Interviewer: The target is the DUF5753 domain-containing protein from Kitasatospora purpeofusca: MTRTTAQPSQPLAAMHHDFLALAEVTTDHRAFQPEIIWGELQTADYIRATYERLRRVMDVTDEDIDAAVITRLARGRLLGQDNRAYHVLLGEHAITTVVGGADVMRAQLRHLTDRLDTPGLRLGIIPFGAELEATVPGGFAIYNRVRVGIDSLVGPQTVTEMPLVKRFTAMFDLLTQSAAYGPDARALIEAAHDRL

The starting nanobody, numbered sequentially along its chain, is: QVQLQESGGGLVQAGGSLRLSCAASGRLSSTYYMAWFRQTPGKEREFVAAISLSNGRPLYADSVKGRLTISRGNAKNTVSLQMNVLKPDDTAVYYCAAFDVRSPILLSYWGQGTQVTVSS

Folding the sequences together gives this model.
């Protein structure tokens, strides 16, 4: 069992700072997000809406939300930058689950279609009913092939032991076999947009 | 402490333009973003734009991209928001803010706001 370090409870601001720093040094980013839009592709209103929901269970200030918007948008700014590769898999749940109401979600889905052709970004959507070559309990991200991040209710968890990192990489590679890309991904996103 | 002062608000006809400015009294390190938020009565405040003081790269809300432009001013720690093709929906109080997003402790400063009113 590799030692997974769940950090002690941190203020949301410190967590956002840590993720921005990590994004800035990451040139190979693989992410699987089965139920939410990947953070670097979130619009400002979508980001705000996710944190407004979090207020129901956590003490989240207006300033925490404002900082989260700025830092996630700053991470998204890195897409299309030199020598950065992003391979992102969304479950179809991520594009059909409404966050922030219809207007916010519609703008979020338009943002995805606008970004599909971003250099260095490969965005796949695993459609409902796809036969999976692998099943995993939740989402994860792989940074530079040496670090895996998992968000949880107890905070972010990090895996750096290489046999485990390779296991996540192999799982990600299997999941890609069930994904739609390019025009097929666009069609799924547009269908979700039109149903709002 | 740092104080932020907005200027340039006012009344403008739809389709018109305004330029908002914000100046910081005091030192802001290059780790800050300076940002504009706006708020209408009864609604949550809305992110509009931000700019990194270290590299000048801008961030925009999708709803304003292409019409509003944030830039750093000639004076140190000054930013402006050029607002073109204004719509009645742009009517709001516009707040300048500064956030140190590269510090593990959240540090932020806010201006008092400037009113922008777009008449139809």
């Amino acid at each position: 069992m590799t030692r997974t370090t769940a950090q002690p409870s941190q203020p949301l601001a410190a967590m956002h700072h840590d993720f921005l720093a990590l994004a800035e040094v990451t040139t190979d980013h693989r992410a699987f997000q089965p139920e939410i839009i990947w953070g670097e592709l979130q619009t400002a209103d979508y980001i705000r809406a996710t944190y407004e929901r979090l207020r129901r269970v956590m003490d989240v200030t207006d300033e925490d939300i404002d900082a989260a918007v700025i830092t996630r948008l700053a991470r998204g700014r890195l897409l299309g930058q030199d020598n950065r590769a992003y391979h992102v898999l969304l479950g179809e749940h991520a594009i059909t689950t409404v966050v922030g109401g219809a207007d916010v979600m519609r703008a979020q889905l338009r943002h995805l279609t606008d970004r599909l052709d971003t250099p260095g970004l490969r965005l796949g959507i695993i459609p409902f009913g796809a036969e999976l070559e692998a099943t995993v309990p939740g989402g994860f991200a792989i940074y530079n092939r040496v670090r895996v991040g998992i968000d949880s209710l107890v905070g972010p968890q990090t895996v750096t032991e290489m046999p485990l990192v390779k296991r996540f990489t192999a799982m990600f590679d299997l999941l890609t076999q069930s994904a739609a890309y390019g025009p097929d991904a666009r069609a799924l996103i547009e269908a979700a947009h039109d149903r709002l | 402490q740092v104080q932020l002062q907005e200027s340039g608000g006012g009344l403008v006809q739809a389709g018109g333009s305004l330029r908002l400015s914000c100046a910081a009294s005091g030192r802001l390190s290059s780790t800050y973003y300076m940002a504009w938020f706006r708020q209408t009565p009864g609604k949550e405040r809305e992110f509009v734009a931000a700019i990194s003081l270290s590299n000048g790269r801008p961030l925009y809300a999708d709803s304003v991209k292409g019409r509003l432009t944030i830039s750093r001013g000639n004076a140190k720690n000054t930013v402006s928001l050029q607002m073109n093709v204004l719509k009645p929906d742009d009517t709001a109080v516009y707040y300048c803010a500064a956030f140190d997003v590269r510090s593990p402790i959240l540090l932020s400063y806010w201006g008092q706001g400037t009113q922008v009113t777009v008449s139809s």

Designer: All structures and binding outcomes here are computed predictions, not measurements.

Interviewer: What would you expect F99A+L106G in the nanobody to do to binding?

Designer: Probably weaken it greatly. Both residues sit in the CDR3 loop, where F99 rests against target D66, A67 and I70, and L106 against target A13, E63 and A67. Their small replacements only graze the target. Lost packing is the likely cost, though the two mutations' shares cannot be separated.

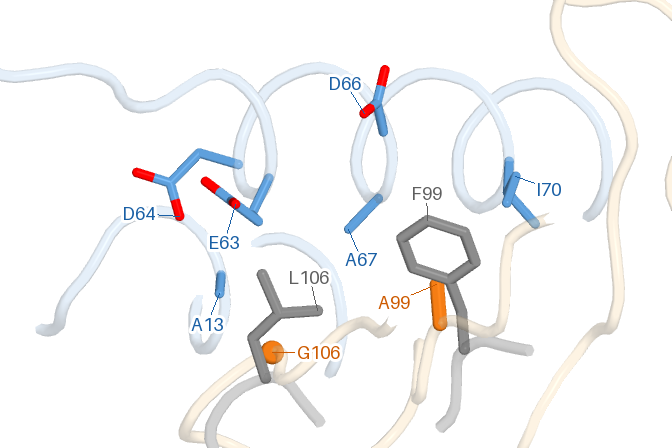
F99A+L106G near target A13, E63, D66, A67 and I70, with old side chains gray, new ones orange and target residues blue. Each close-up shows one of several predicted models, with close polar atoms joined by dashes; the discussion ignores those that don't recur across predictions.

Interviewer: What happens to binding with V101D+S108N?

Designer: It likely falls sharply. In CDR3, V101 contacts target L20 and T71, while S108 brushes target E63. The variant has no reliable placement on the target, so its contacts are unknown. Aspartate may be a poor match for the partly hydrophobic surface that valine covers.

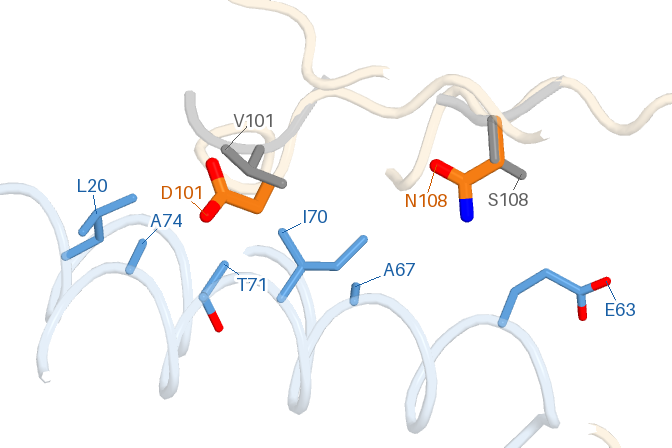
V101D+S108N laid onto the earlier design's pose, near target L20, E63 and T71.

Interviewer: How should F99W+L106G rank against the incumbent, still the starting design?

Designer: Far below it, by prediction. W99 keeps contact with target A67 and I70 and hydrogen-bonds to target T71, but G106 gives up the leucine's packing. The nanobody also shifts, and its Y33 and F37 lose their packing against target I70. A larger ring with a new hydrogen bond apparently cannot make up for that.

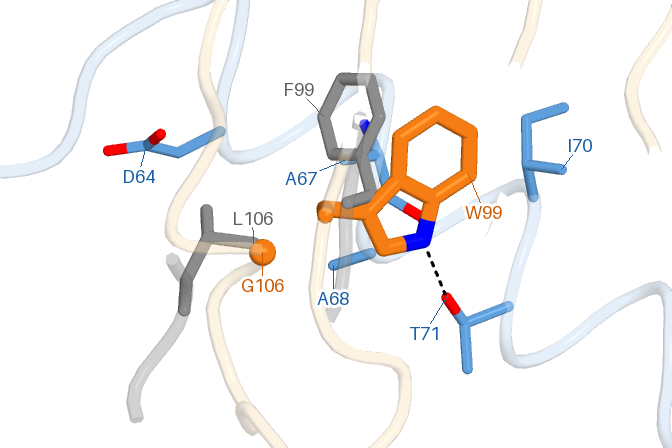
F99W+L106G near target D64, A67, I70 and T71, with the old binder laid onto the new pose.

Interviewer: Would N55D+Y109H make a stronger or weaker binder?

Designer: Stronger, as modelled, so it becomes the incumbent. Neither original residue has a steady target contact. Now D55 in CDR2 forms a salt bridge with target R77, H109 in CDR3 rests on target T4, and binder R57 gains a backbone hydrogen bond to target R77. An acid suits that positive arginine, but either mutation could supply the gain.

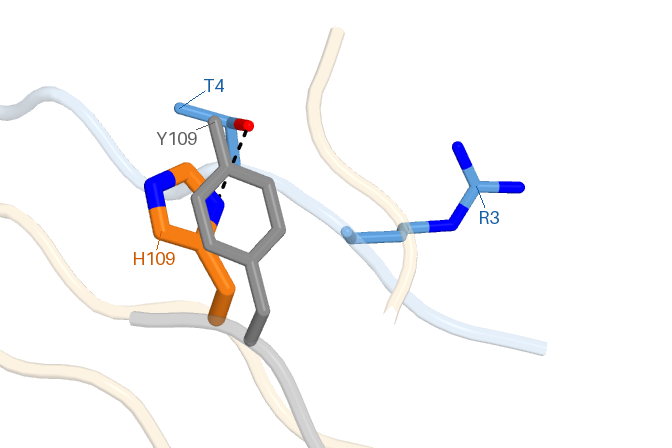
Y109H beside target R3 and T4.

Interviewer: What do you expect from adding R57N?

Designer: Probably stronger binding, and it is carried forward. This CDR2 position lies against target R77 and hydrogen-bonds to it both before and after. Asparagine does so without placing one positive charge beside another, which plausibly explains the benefit. The design improves even though binder D55 loses its salt bridge to that same arginine.

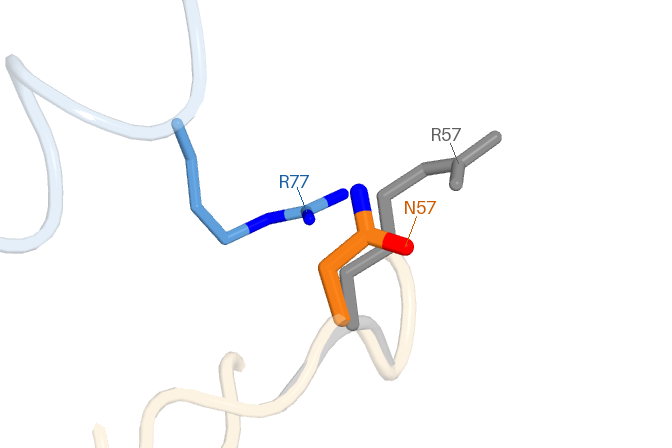
R57N beside target R77.

Interviewer: What happens to binding in the T31N variant?

Designer: It likely stays put. Neither side chain at this CDR1 position holds a steady contact with the target. Binder W110 picks up a contact with target R3, to no evident benefit, and the incumbent keeps T31.

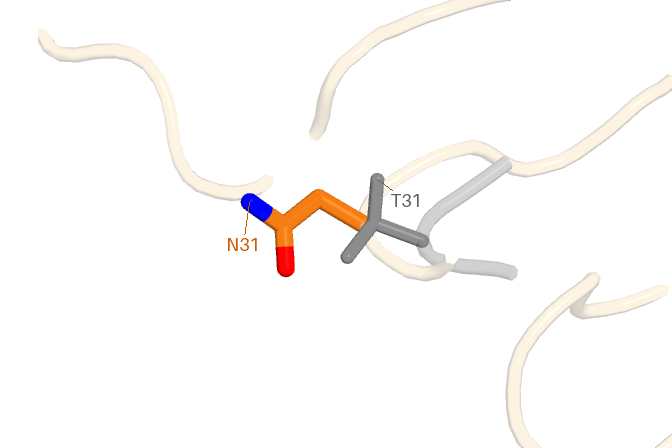
T31N, with no target residue close enough to be drawn.

Interviewer: Where does Y33L+S103D rank against the incumbent?

Designer: Far below it in the predictions. Y33 in CDR1 lies against target I70 and A74, and S103 in CDR3 skims target A13 and H17. No dependable bound arrangement emerges for the variant. Losing the broad aromatic ring could be responsible, as could adding a charge at the edge of the interface.

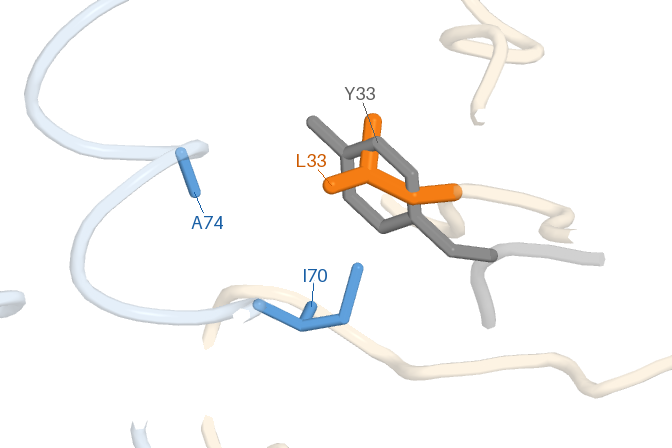
Y33L beside target I70 and A74.

Interviewer: Would you call R102S+I105R stronger or weaker?

Designer: Weaker, as computed. In CDR3, S102 preserves the backbone hydrogen bond to target H17 but loses the arginine's salt bridge with target E24. R105 makes only glancing contact, much like the isoleucine before it. The missing bridge is a reasonable suspect, although other contacts also come and go.

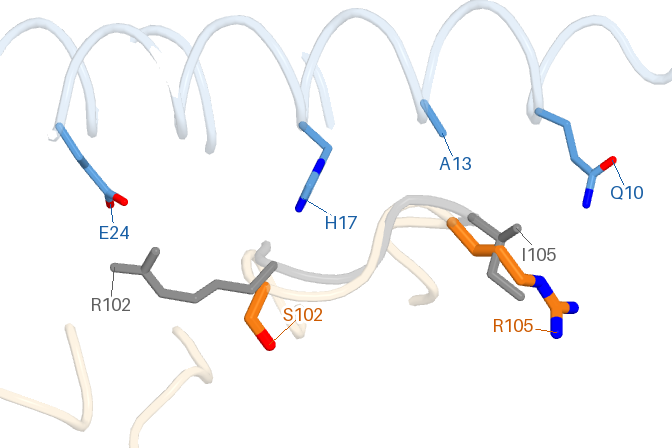
R102S+I105R near target Q10, A13, H17 and E24.

Interviewer: What would P104I+I105T do to binding, if anything?

Designer: Probably weaken it. P104 in CDR3 sits against target H17, whereas I104 only brushes target A13 and A14. T105 loses the faint contact with target A13. Giving up the packing against the histidine may matter, but the pair does not isolate it.

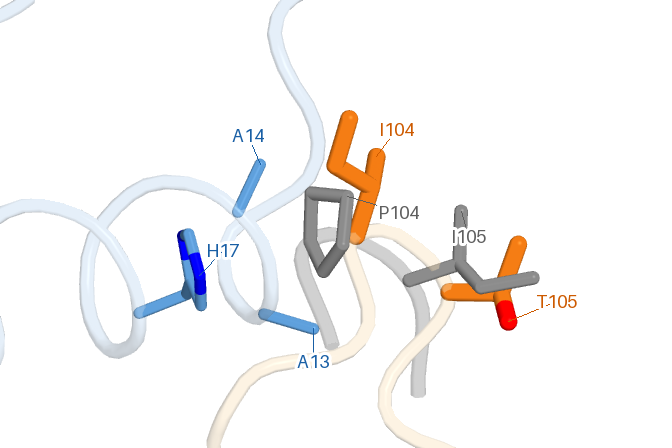
P104I+I105T near target A13, A14 and H17.

Interviewer: How does binding respond to F99Y+L107Q?

Designer: It likely goes up, making this the new incumbent. Y99 keeps an aromatic ring against target D66 and I70, reaches target E63, and adds a hydrogen bond to target D66. A tyrosine hydroxyl is a natural partner for that carboxylate. Nearby, binder V101 trades target L20 for A67 and I70. Position 107, also in CDR3, goes from no steady contact to grazing target R3. The contacts point toward tyrosine as the cause, but Q107 may contribute, and both are kept.

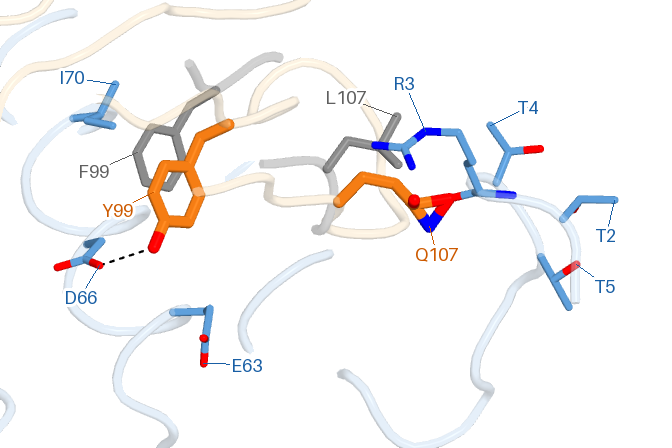
F99Y+L107Q near target R3, E63, D66 and I70.

Interviewer: How should P104T rank against that incumbent?

Designer: Level with it, by prediction, so proline stays. Threonine rests against target H17 just as proline does. This suggests that the proline ring is dispensable when the contact survives.

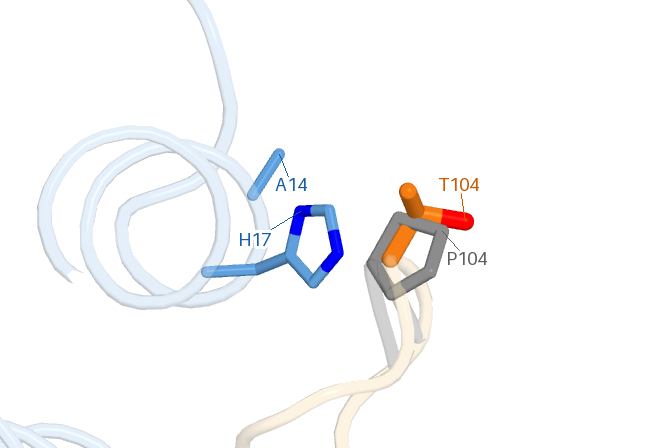
P104T beside target A14 and H17.

Interviewer: Is A35S a stronger or weaker binder?

Designer: Neither; predicted binding is comparable, and the mutation is not kept. Alanine and serine at this CDR1 position both just reach target I70. There appears to be room for a small hydroxyl, but it finds no target partner.

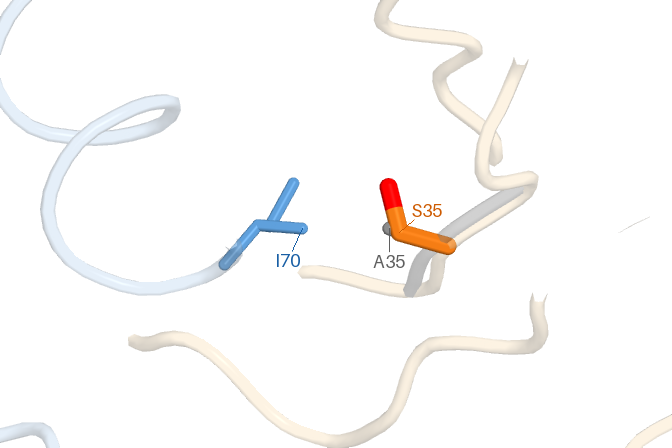
A35S beside target I70.

Interviewer: What effect do you expect from Y32V+L106T?

Designer: Probably much weaker binding. L106 contacts target E63 and A67, while the shorter, more polar threonine keeps only the glutamate. Contacts at binder Y99 and V101 rearrange too. Position 32 in CDR1 has no steady target contact either way, so thinner packing at 106 is the visible explanation, though Y32 might support the loops from within.

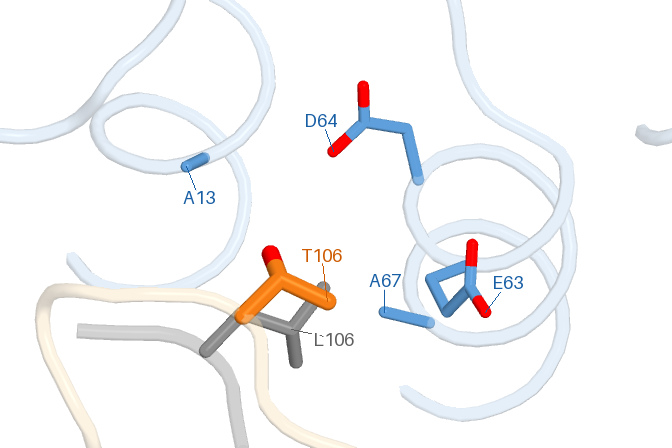
L106T near target A13, E63, D64 and A67.

Interviewer: What happens to binding with R102A?

Designer: It likely drops a long way. Alanine retains the backbone hydrogen bond to target H17 but loses both the salt bridge with target E24 and the packing against target L20. The pose shifts, and binder D62 loses its hydrogen bond to target H111. This single mutation implicates the arginine side chain, whose length and charge seem to anchor the loop.

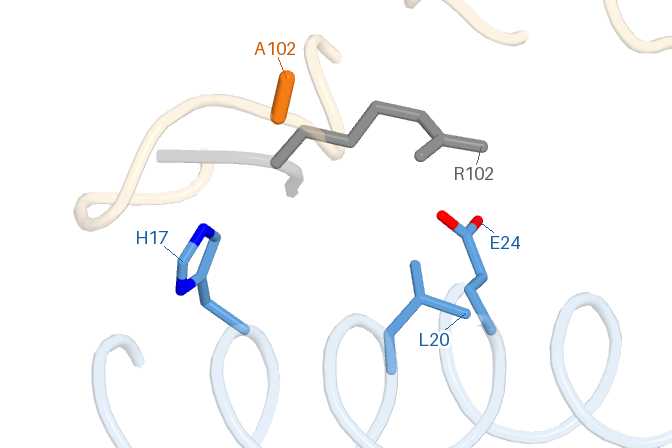
R102A beside target H17, L20 and E24.

Interviewer: Where would you place Y99A relative to the incumbent?

Designer: Far below it in predicted binding. The tyrosine's packing against target E63, D66 and I70 goes, along with its hydrogen bond, leaving only a light touch on target I70. Binder W110 gains contact with target D66, which evidently does not compensate. With no second mutation involved, this shows how much the modelled interface depends on position 99.

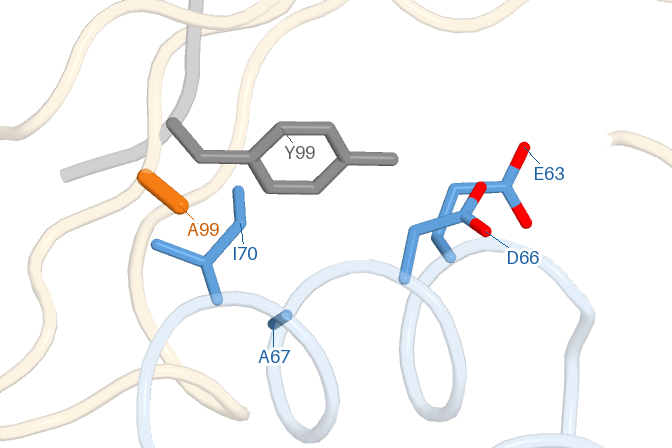
Y99A near target E63, D66, A67 and I70.

Interviewer: If A35D were made, would the binder be stronger or weaker?

Designer: Much weaker, according to the prediction. A35 lies just within reach of target I70, and the aspartate variant cannot be placed with confidence. Since serine is tolerated, the trouble is probably extra bulk or a buried charge beside a hydrophobic residue, rather than polarity alone.

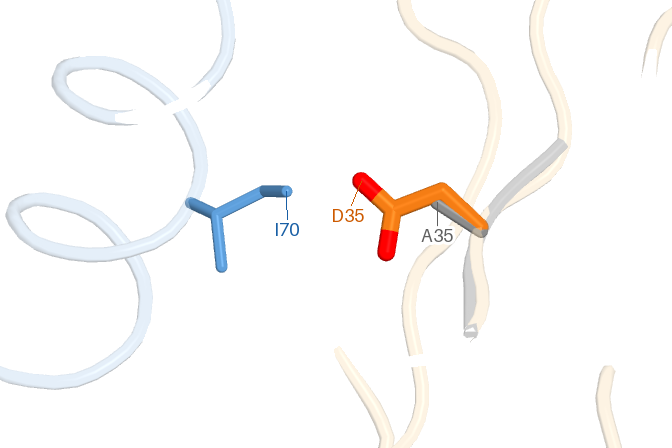
A35D laid onto the earlier design's pose, beside target I70.

Interviewer: What would you expect Y99R+S108T to do?

Designer: Probably weaken binding severely. Y99 lies against target E63, D66 and I70, and S108 lightly touches target E63. Arginine might seem a match for those acids, yet no trustworthy pose results. I infer that a flexible, charged chain replaces the ring poorly, although T108 could share the blame.

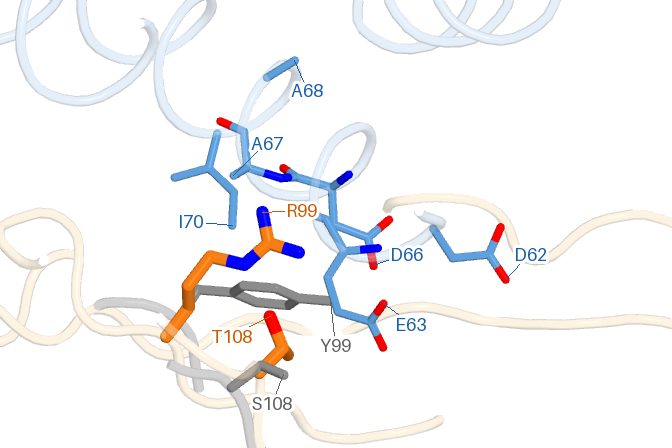
Y99R+S108T laid onto the earlier design's pose, near target E63, D66, A67 and I70.

Interviewer: What becomes of binding with Y99K+V101W?

Designer: It likely goes down steeply. Lysine removes the ring at 99, while tryptophan adds considerable bulk where valine fits against target A67, I70 and T71. The variant's placement is too uncertain to give contacts, so lost packing and crowding are only possible explanations.

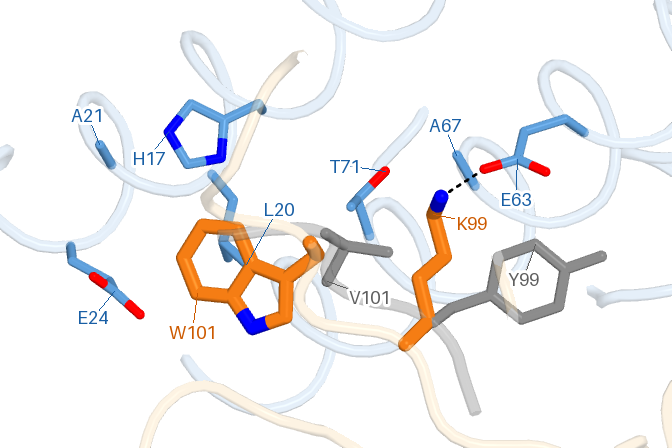
Y99K+V101W near target H17, L20, E24, E63, A67 and T71.

Interviewer: Which design is best overall?

Designer: The one carrying N55D+R57N+F99Y+L107Q+Y109H. It is predicted to bind far better than the start, with a confidently modelled interface. Its sequence is: QVQLQESGGGLVQAGGSLRLSCAASGRLSSTYYMAWFRQTPGKEREFVAAISLSDGNPLYADSVKGRLTISRGNAKNTVSLQMNVLKPDDTAVYYCAAYDVRSPILQSHWGQGTQVTVSS

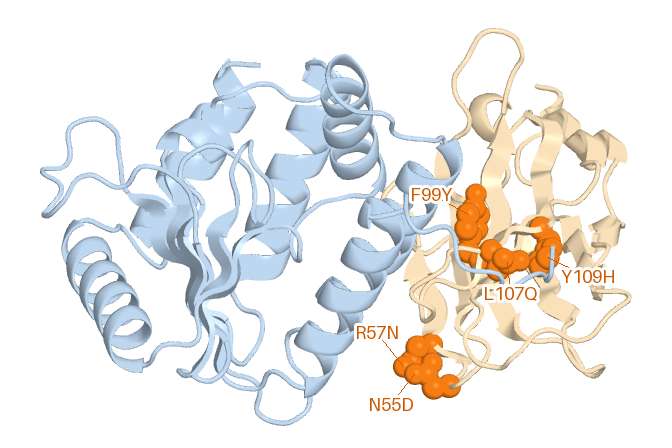
The whole final complex, with the target pale blue, the binder pale orange and side chains that differ from the start as orange spheres.

Interviewer: What does this target want from a binder?

Designer: The predictions favor close packing along the target helix from E63 to R77, with polar partners for its charged residues. Binder position 99 does best with an aromatic ring, particularly a tyrosine that can hydrogen-bond to target D66. Around it they favor hydrophobic V101 and L106 and aromatic Y33, though the evidence for those comes from paired mutations. Binder F37, F47 and L59 also cover this helix, and binder R45 forms a salt bridge with target D66, but these four are never varied.

Beside target R77, neutral, hydrogen-bonding N57 is preferred to arginine. Against target H17, L20 and E24, the predictions favor a long, positive arginine at binder position 102 and either proline or threonine at 104. Binder D55, Q107 and H109 arrive in improved designs, but their individual value is unresolved.

The predictions disfavor alanine at binder positions 99 or 102 and aspartate at 35, where a small neutral residue fits. Designs that shrink L106, put a positive charge at 99, or put an acid or a large ring at 101 also fare badly, each alongside a second mutation.